# Tuning a helical minibinder against a plastid protein

The target is PLASTID REDOX INSENSITIVE 2, a chloroplast protein, here in a sequence from Mesangiospermae that may be one domain of it. The binder is a 69-residue minibinder.

Target sequence: MPVLKAGLCCVTWISQETERFRSHLLTKLSKKDLFGDSIDEVVGICTEIFSTFLHSEYGGPGTLLVIPFIDMADTINERGLPGGPQAARTAVKWAQRHVDKDWKEWNGEDSS

Starting binder sequence: SKKEIRETRRKLAKYFEYRIAKLRKSGKLSSKEARKLMRNVIRIFLLPEPDDQEEEVAQFKRELDAIAQ

Co-folded model of the target and the binder:
Amino acid sequence: MPVLKAGLCCVTWISQETERFRSHLLTKLSKKDLFGDSIDEVVGICTEIFSTFLHSEYGGPGTLLVIPFIDMADTINERGLPGGPQAARTAVKWAQRHVDKDWKEWNGEDSS
Amino acid sequence: SKKEIRETRRKLAKYFEYRIAKLRKSGKLSSKEARKLMRNVIRIFLLPEPDDQEEEVAQFKRELDAIAQ
């Protein structure tokens, strides 16, 4: 069933990509002596915004990757947490290298 | 208000996204160059001082205009 398979593939891919994002960000930010006990909350904010972006704004390869990362930094700052700019910059570097590539692999566009 | 400021920032960021997308589509930017410009938009919006941010926004607009020509 193409529609059911495509719908399941989208939700599954978003869940997997979100976990790849979260794990990478946690690893990278843990190496910085900036976040302290706030690191899990910072990573959580970024991950939630990223997941929402994949669900509601990502239109496939070529989708511009600016707005959610500004939102990450702004939300971190509004909650009085440290390192918003550093978290957002780390996040966008990963997203630019991975999101379109991972989408293409999931949909079989780069299988050859 | 904070809501209005954040909405204004989003509108400006969307304008820069549009400018970069248009330049990429017209062949005036490679995909790699467009990604670099997108990271620069994020850097500018995250500058701590409003006067520095305003200056960098103006310079970035001029850079995009130059690429468009």

Helices 1 and 2 of the binder make the contacts. On helix 1, Arg6, Arg9 and Arg10 face the target's acidic residues Asp71, Asp74 and Glu78, while Lys14 and Glu17 lie near Val66 and Ile67. On helix 2, Met38, Val41, Ile42, Phe45 and Leu46 cover a mostly nonpolar strip running from Leu64 to Pro85 and Val92, and Arg35 and Arg39 reach Gln96.

Computed scores, not experiments, stand behind every statement about binding here, and the structures are computed too. Whether any of these designs really binds is unknown.

## 1. R9H + A13K + R39Y

This mutant changes two positions on helix 1 and one on helix 2. In the starting design, Arg9 forms a salt bridge with the target's Asp74, Ala13 only grazes Val66, Ile67 and Ile70, and Arg39 packs against Gln96 and hydrogen-bonds to it.

Under R9H + A13K + R39Y, predicted affinity for the target goes down sharply, so the starting design remains the incumbent. The model finds no placement it trusts, so the new contacts can't be read. Losing arginine's full charge opposite Asp74 may contribute, but the three swaps can't be separated.

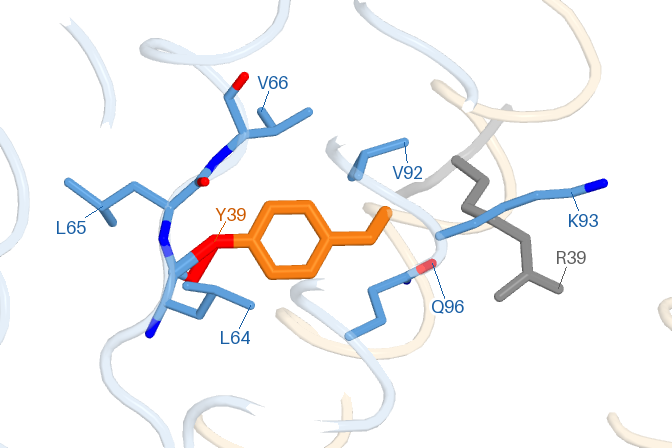
Close-up of R39Y, with the old side chain in gray, the new one in orange and target residues including Val66, Lys93 and Gln96 in blue. In every panel, a dashed line is a polar contact in that particular model; the description keeps to bonds found in a majority of the models.

## 2. R6H

Here a single swap tests Arg6 on helix 1. It forms salt bridges with the target's Asp71 and Glu78, packs on Asp74 and Glu78, and hydrogen-bonds to Thr75.

With R6H in place, the target is predicted to be engaged far worse than by the incumbent, which stays. His6 makes only slight contact with Asp71 and Asp74. Histidine is shorter than arginine and mostly uncharged at neutral pH, which probably explains why the acidic cluster loses its partner.

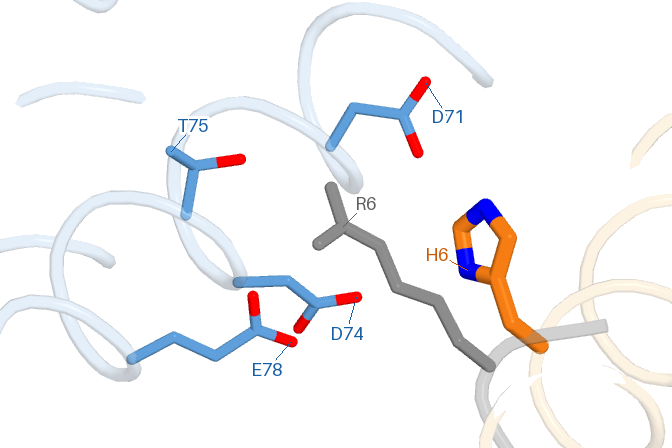
Close-up of R6H beside the target's Asp71, Asp74, Thr75 and Glu78.

## 3. K2R + K14R + L46T

Lys2 has no steady contact with the target. Lys14 packs on Ile67, and Leu46, on helix 2, packs on Ala73 and Pro85.

In the event of K2R + K14R + L46T, affinity for the target will probably increase, and this mutant becomes the incumbent. Arg2 still has no steady contact and Arg14 still packs on Ile67. Thr46 keeps Pro85, gives up Ala73 and gains a hydrogen bond to Arg89. That bond may help, since leucine's side chain can't form one, but the swaps were made together and none can claim the gain.

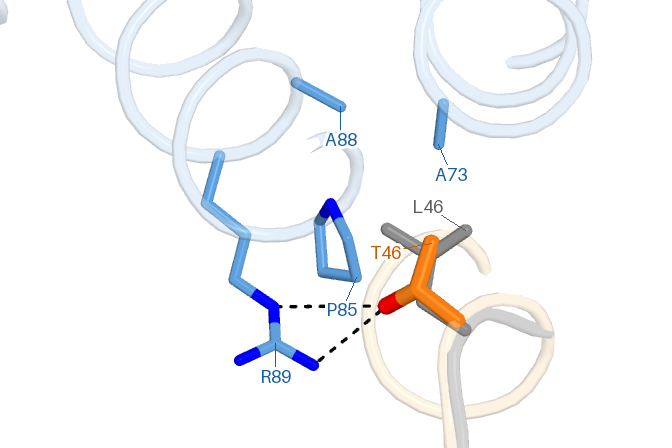
Close-up of L46T, with the target's Ala73, Pro85, Ala88 and Arg89 drawn.

## 4. R35N + V41S + I42Y

All three swaps fall on helix 2. Arg35 packs on Gln96 and hydrogen-bonds to it through its own backbone. Val41 packs on Val66, and Ile42 sits against Val66, Phe69 and Val92.

Under R35N + V41S + I42Y, predicted affinity for the target drops heavily, and the incumbent is kept. No trustworthy pose emerges, so there are no new contacts to compare. A polar serine and a bulky tyrosine both look ill-suited to this nonpolar patch, though the trial can't say which swap matters most.

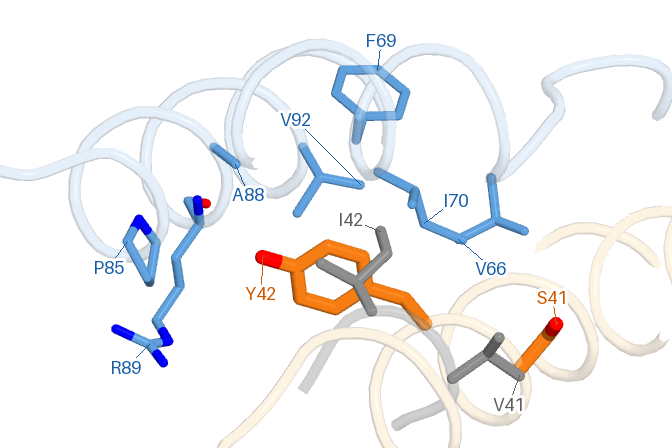
Close-up of V41S and I42Y near target residues including Val66, Phe69, Ala88 and Val92.

## 5. I42V

This mutant returns to position 42 alone, where Ile42 packs on the target's Val66, Phe69 and Val92.

With I42V in place, the target is predicted to be engaged better than by the incumbent, and the swap is carried forward. Val42 keeps all of those contacts and adds Ala88. The likely reason is size: a slightly smaller nonpolar side chain seems to settle more closely into this patch.

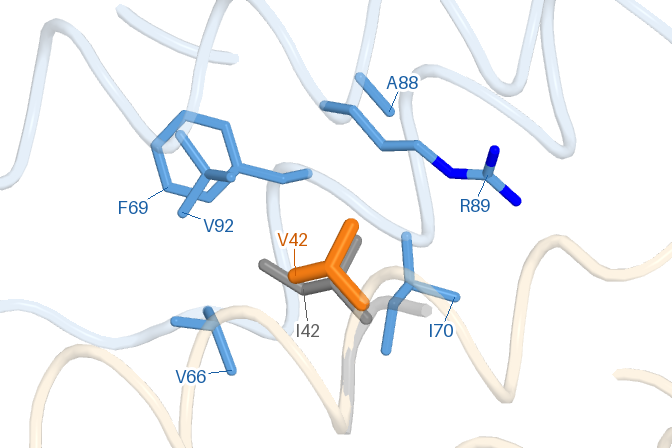
Close-up of I42V against target residues including Val66, Phe69, Ala88 and Val92.

## 6. R9K + A13R + E17D

Three helix 1 positions change. Arg9 pairs with Asp74, and Ala13 lightly touches Ile67 and Ile70. Glu17 packs on Leu65 and Val66, and its side chain hydrogen-bonds to the backbone of Val66 and Ile67.

In the event of R9K + A13R + E17D, affinity for the target will probably decrease by a wide margin, and the incumbent stands. Asp17 keeps every contact of Glu17. Arg13 packs on Ile67 and Ile70 and forms a salt bridge with Asp74, but Lys9 loses its steady contact and Arg6 loses its salt bridges with Asp71 and Asp74. Met38 gains contact with Leu65. Perhaps the extra positive charge at 13 competes with the arginines already there.

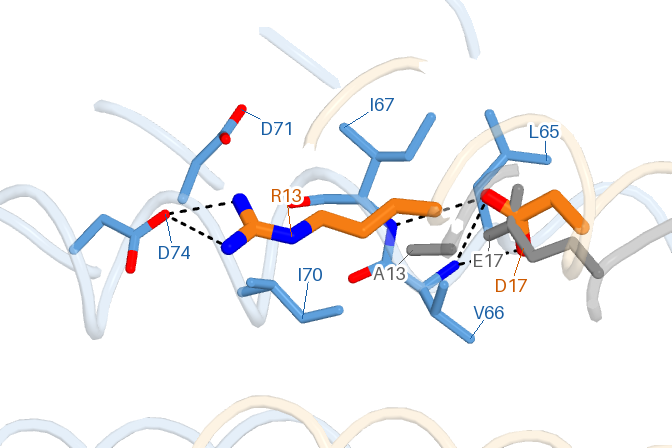
Close-up of A13R and E17D, with target residues including Val66, Ile67, Ile70 and Asp74.

## 7. R10E + V41I + L47V

Arg10 forms a salt bridge with the target's Asp71. Val41 packs on Val66, and Leu47, in the loop after helix 2, just reaches Arg89.

Under R10E + V41I + L47V, predicted affinity for the target goes down, and the incumbent holds its place. Ile41 and Val47 keep the contacts of the residues they replace. Glu10 now packs on Ile67 and has lost the salt bridge. A negative side chain near Asp71 would be expected to repel it, making R10E the likeliest culprit, though not a proven one.

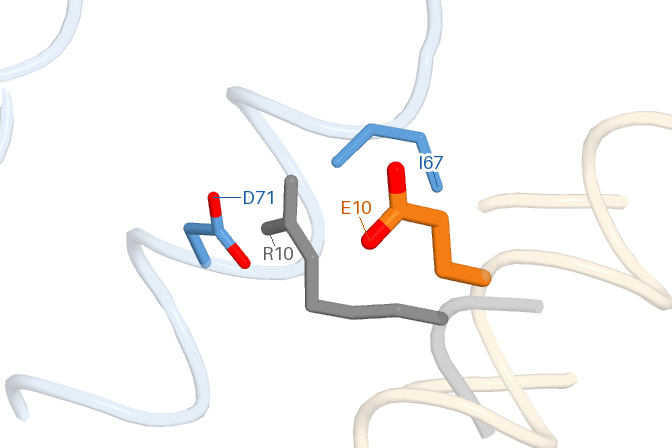
Close-up of R10E beside the target's Ile67 and Asp71.

## 8. R6M + R9L + R10Q

This mutant removes all three of helix 1's acid-facing arginines. Arg6 pairs with Asp71, Asp74 and Glu78 and hydrogen-bonds to Thr75, Arg9 pairs with Asp74, and Arg10 with Asp71.

With R6M + R9L + R10Q in place, the target is predicted to be engaged far worse than by the incumbent, which is retained. Met6 packs on Asp74, Leu9 finds no steady contact, and Gln10 just brushes Ile67. Arg2 picks up a salt bridge with Glu78. That one new pairing probably can't make up for the positive charge removed.

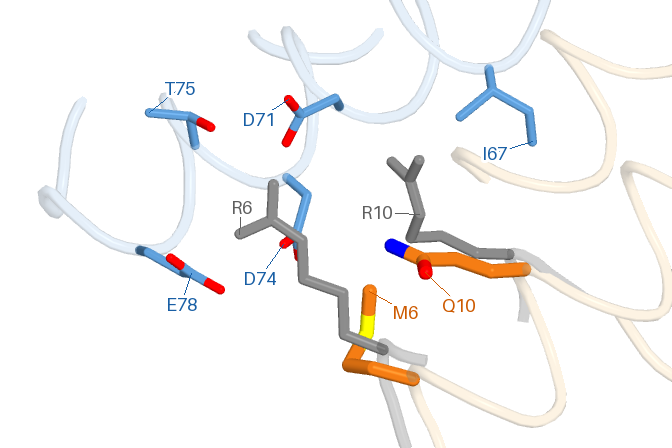
Close-up of R6M and R10Q, with target residues including Ile67, Asp71, Asp74 and Glu78.

## 9. R9K + E17S + R35N

Arg9 pairs with Asp74. Glu17 packs on Leu65 and Val66 and hydrogen-bonds to the target's backbone there, while Arg35 packs on Gln96 and bonds to it through its own backbone.

In the event of R9K + E17S + R35N, affinity for the target will probably stay put, and the incumbent is unchanged. Lys9 keeps the salt bridge, as its like charge would allow, and Asn35 keeps both contacts with Gln96. Ser17 only skims Val66. Elsewhere, Arg6 stops packing on Glu78 and Val41 on Val66.

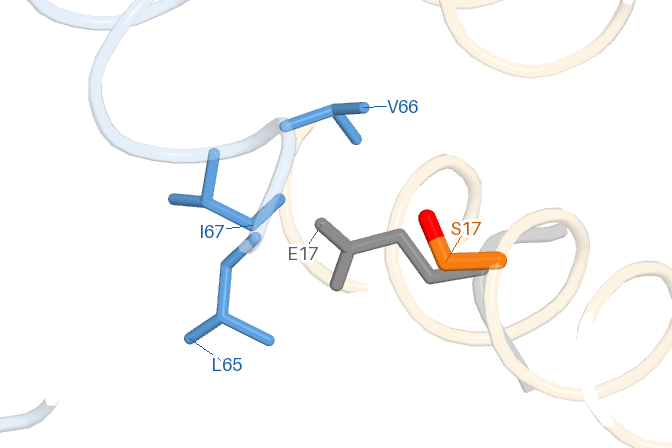
Close-up of E17S near the target's Leu65, Val66 and Ile67.

## 10. A21N

Ala21, on helix 1, has no steady contact with the target.

Under A21N, predicted affinity for the target holds roughly steady, and the incumbent stays. Asn21 doesn't reach the target either, which fits the flat result. Val42 no longer packs on Phe69 in this model, a shift that position 21 doesn't obviously explain.

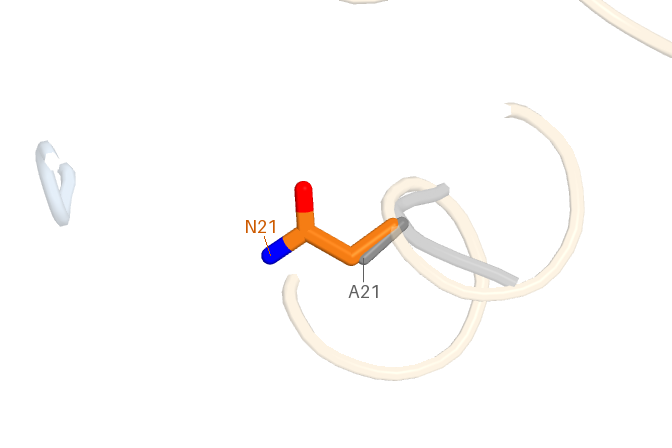
Close-up of A21N, where no target residue is close enough to be drawn.

## 11. R6E + M38A + R43P

Arg6 again sits among Asp71, Asp74, Thr75 and Glu78. On helix 2, Met38 packs on Val66 and Arg43 lightly touches Arg89.

With R6E + M38A + R43P in place, the target is predicted to be engaged far worse than by the incumbent, which remains. The model gives no reliable pose, so the new contacts are unknown. Glutamate at 6 would set negative charge against negative charge, but a proline within helix 2 could also do harm, and the trial doesn't separate them.

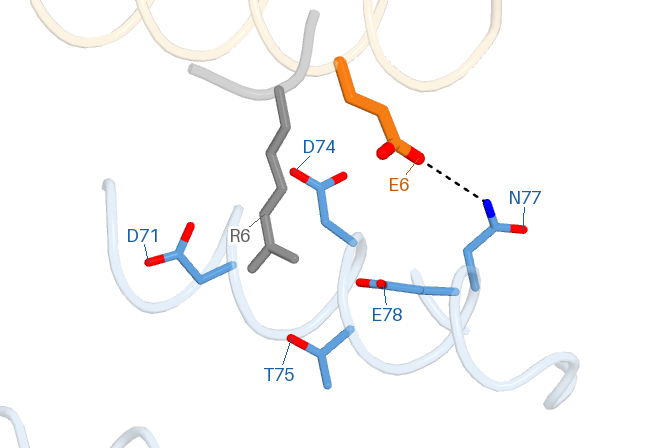
Close-up of R6E, with target residues including Asp71, Asp74, Thr75 and Glu78.

## 12. I5L + E17S + R39E

Ile5 has no steady contact. Glu17 has its packing and hydrogen bonds around Val66, and Arg39 packs on Lys93 and Gln96 and hydrogen-bonds to Gln96.

In the event of I5L + E17S + R39E, affinity for the target will probably increase, and all three swaps join the incumbent. Leu5 still touches nothing steadily, and Ser17 packs on Leu64 and Val66. Glu39 packs on Lys93 and forms a salt bridge with Arg97. Arg35 gives up its backbone hydrogen bond to pack on Arg97, despite their like charges, and Met38 gains Gln96. Arg6 loses its packing on Glu78. Negative charge facing Lys93 and Arg97 is a plausible source of the gain, though no variant isolates it.

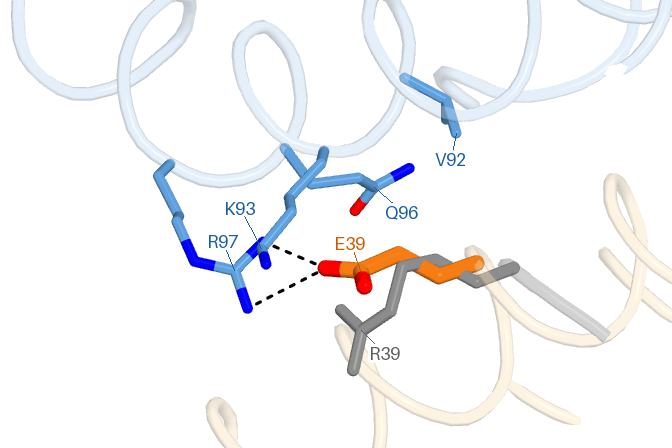
Close-up of R39E beside the target's Val92, Lys93, Gln96 and Arg97.

## 13. A13G + R35N + V41I

Ala13 grazes Ile67 and Ile70, Arg35 packs on Gln96 and Arg97, and Val41 packs on Val66.

Under A13G + R35N + V41I, predicted affinity for the target falls steeply, so the incumbent stays. Gly13 and Ile41 keep their neighbors, while Asn35 keeps Gln96 but not Arg97. Arg14 gains a salt bridge with Glu57. Ser17 trades its packing on Val66 for Leu65 and a hydrogen bond to Val66's backbone, and Thr46 loses Ala73. Asparagine's shorter reach may matter, but three swaps are mixed here.

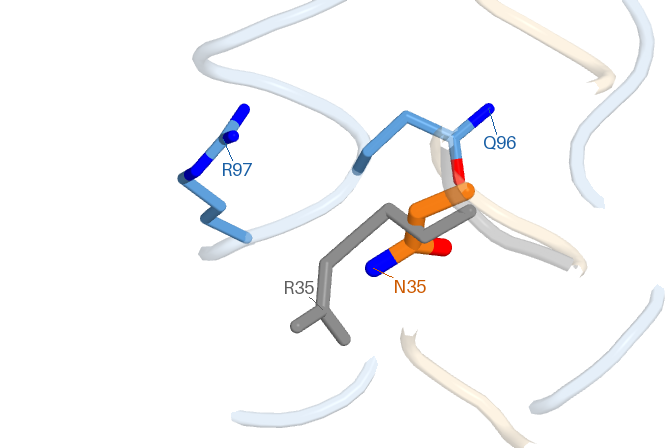
Close-up of R35N, made alongside A13G and V41I, with the target's Gln96 and Arg97.

## 14. R35N

Now the position 35 swap is made alone, in the same incumbent, where Arg35 packs on Gln96 and Arg97.

With R35N in place, the target is predicted to be engaged far worse than by the incumbent, which is kept. Asn35 still packs on Gln96 but not Arg97. Ser17 loses Val66, Met38 loses Gln96, and Thr46 loses its hydrogen bond to Arg89. The shorter side chain probably costs the contact with Arg97, though that alone may not account for so large a drop.

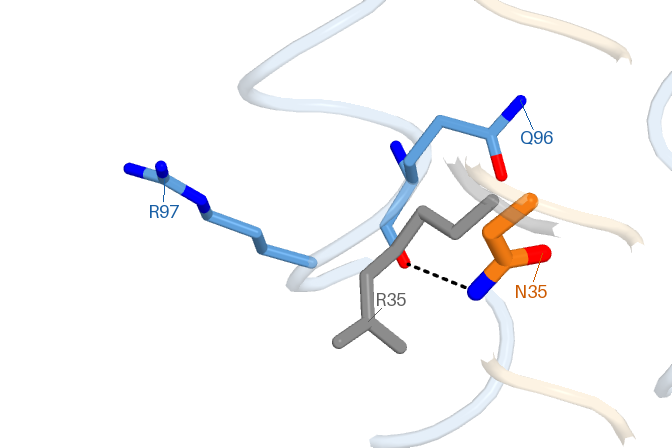
Close-up of R35N as a single swap, with the target's Gln96 and Arg97.

## 15. A13G + Y18I + S31E

Ala13 makes light contact with Ile67 and Ile70, Tyr18 just meets Leu64, and Ser31 has no steady contact.

In the event of A13G + Y18I + S31E, affinity for the target will probably stay about where it is, and the incumbent is unchanged. Gly13 also grazes Val66, while Ile18 and Glu31 have no steady contact. Arg6 regains its hydrogen bond to Thr75, Arg10 packs on Ile67, and Arg14 pairs with Glu57, while Ser17 loses Val66 and Thr46 loses Ala73. The replaced residues contributed little contact, which fits the small effect.

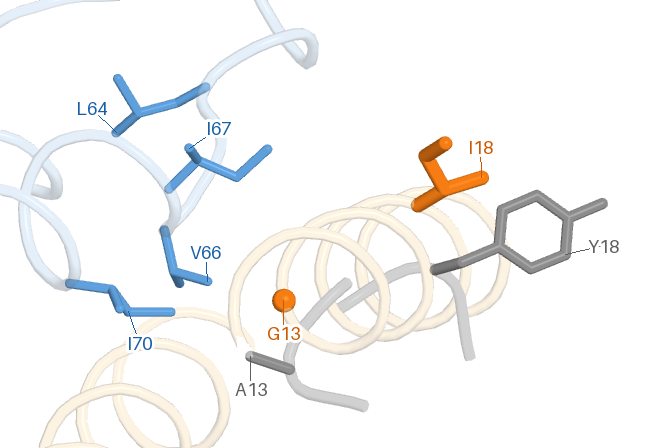
Close-up of A13G and Y18I near the target's Leu64, Val66, Ile67 and Ile70.

## 16. R9K + Y18I + R35N

Arg9 pairs with Asp74, Tyr18 barely meets Leu64, and Arg35 packs on Gln96 and Arg97.

Under R9K + Y18I + R35N, predicted affinity for the target goes down markedly, and the incumbent is not replaced. Lys9 keeps its salt bridge and Ile18 touches nothing steadily. Asn35 packs on Gln96 and recovers the backbone hydrogen bond, but again misses Arg97. Arg10 gains Ile67, while Ser17 and Val41 lose Val66 and Met38 loses Gln96. R35N is the likeliest cause, given its large cost when made alone.

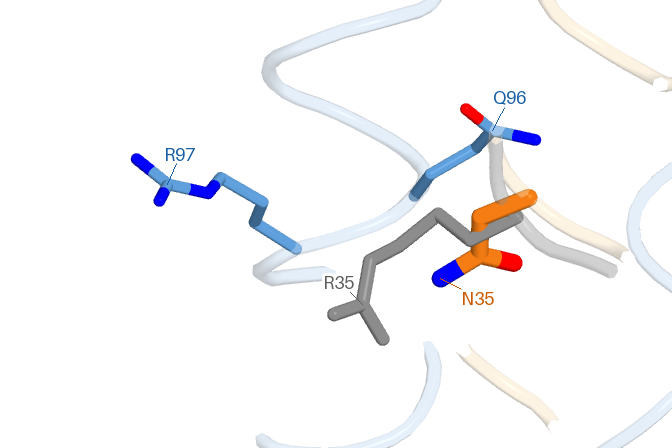
Close-up of R35N, made alongside R9K and Y18I, with the target's Gln96 and Arg97.

The best design overall is therefore the mutant from trial 12, predicted to bind far better than the start. It carries K2R, I5L, K14R, E17S, R39E, I42V and L46T.

Final binder sequence: SRKELRETRRKLARYFSYRIAKLRKSGKLSSKEARKLMENVVRIFTLPEPDDQEEEVAQFKRELDAIAQ

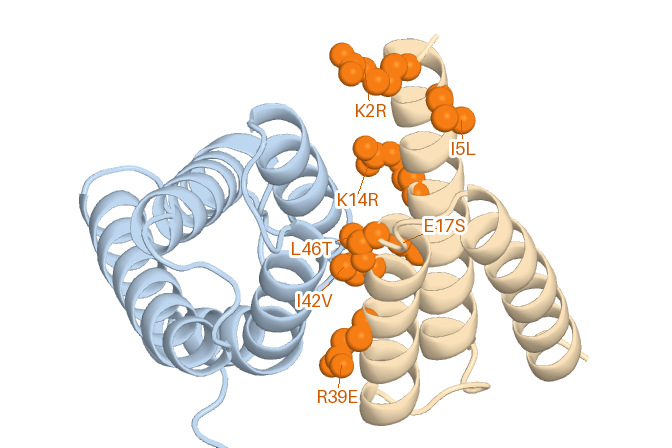
The whole final complex, with the target in pale blue, the binder in pale orange and the side chains that differ from the start as orange spheres.

## What this target wants from a binder

The predictions favor positive charge on helix 1 facing the target's Asp71, Asp74 and Glu78. Position 6 is the clearest case: arginine is favored, and histidine alone is costly. Position 10 also seems to want arginine, though its swaps always came with others. At position 9, lysine can stand in for arginine in some combinations.

On helix 2, position 42 favors a compact nonpolar side chain against Val66, Phe69, Ala88 and Val92, with valine ahead of isoleucine. Position 41 seems to suit valine against Val66. Threonine at 46, serine at 17 and glutamate at 39 all belong to improved designs, but their separate shares are unknown. Glutamate at 39 makes sense opposite Lys93 and Arg97.

Position 35 depends on its surroundings. Asparagine was tolerated in one combination while Arg39 was present, but once Glu39 is in place the predictions clearly favor arginine.

The predictions advise against removing or reversing the positive charge at 6 and 10, and give reason for caution about adding more at 13. Positions 21 and 31, which don't touch the target, offer little to gain.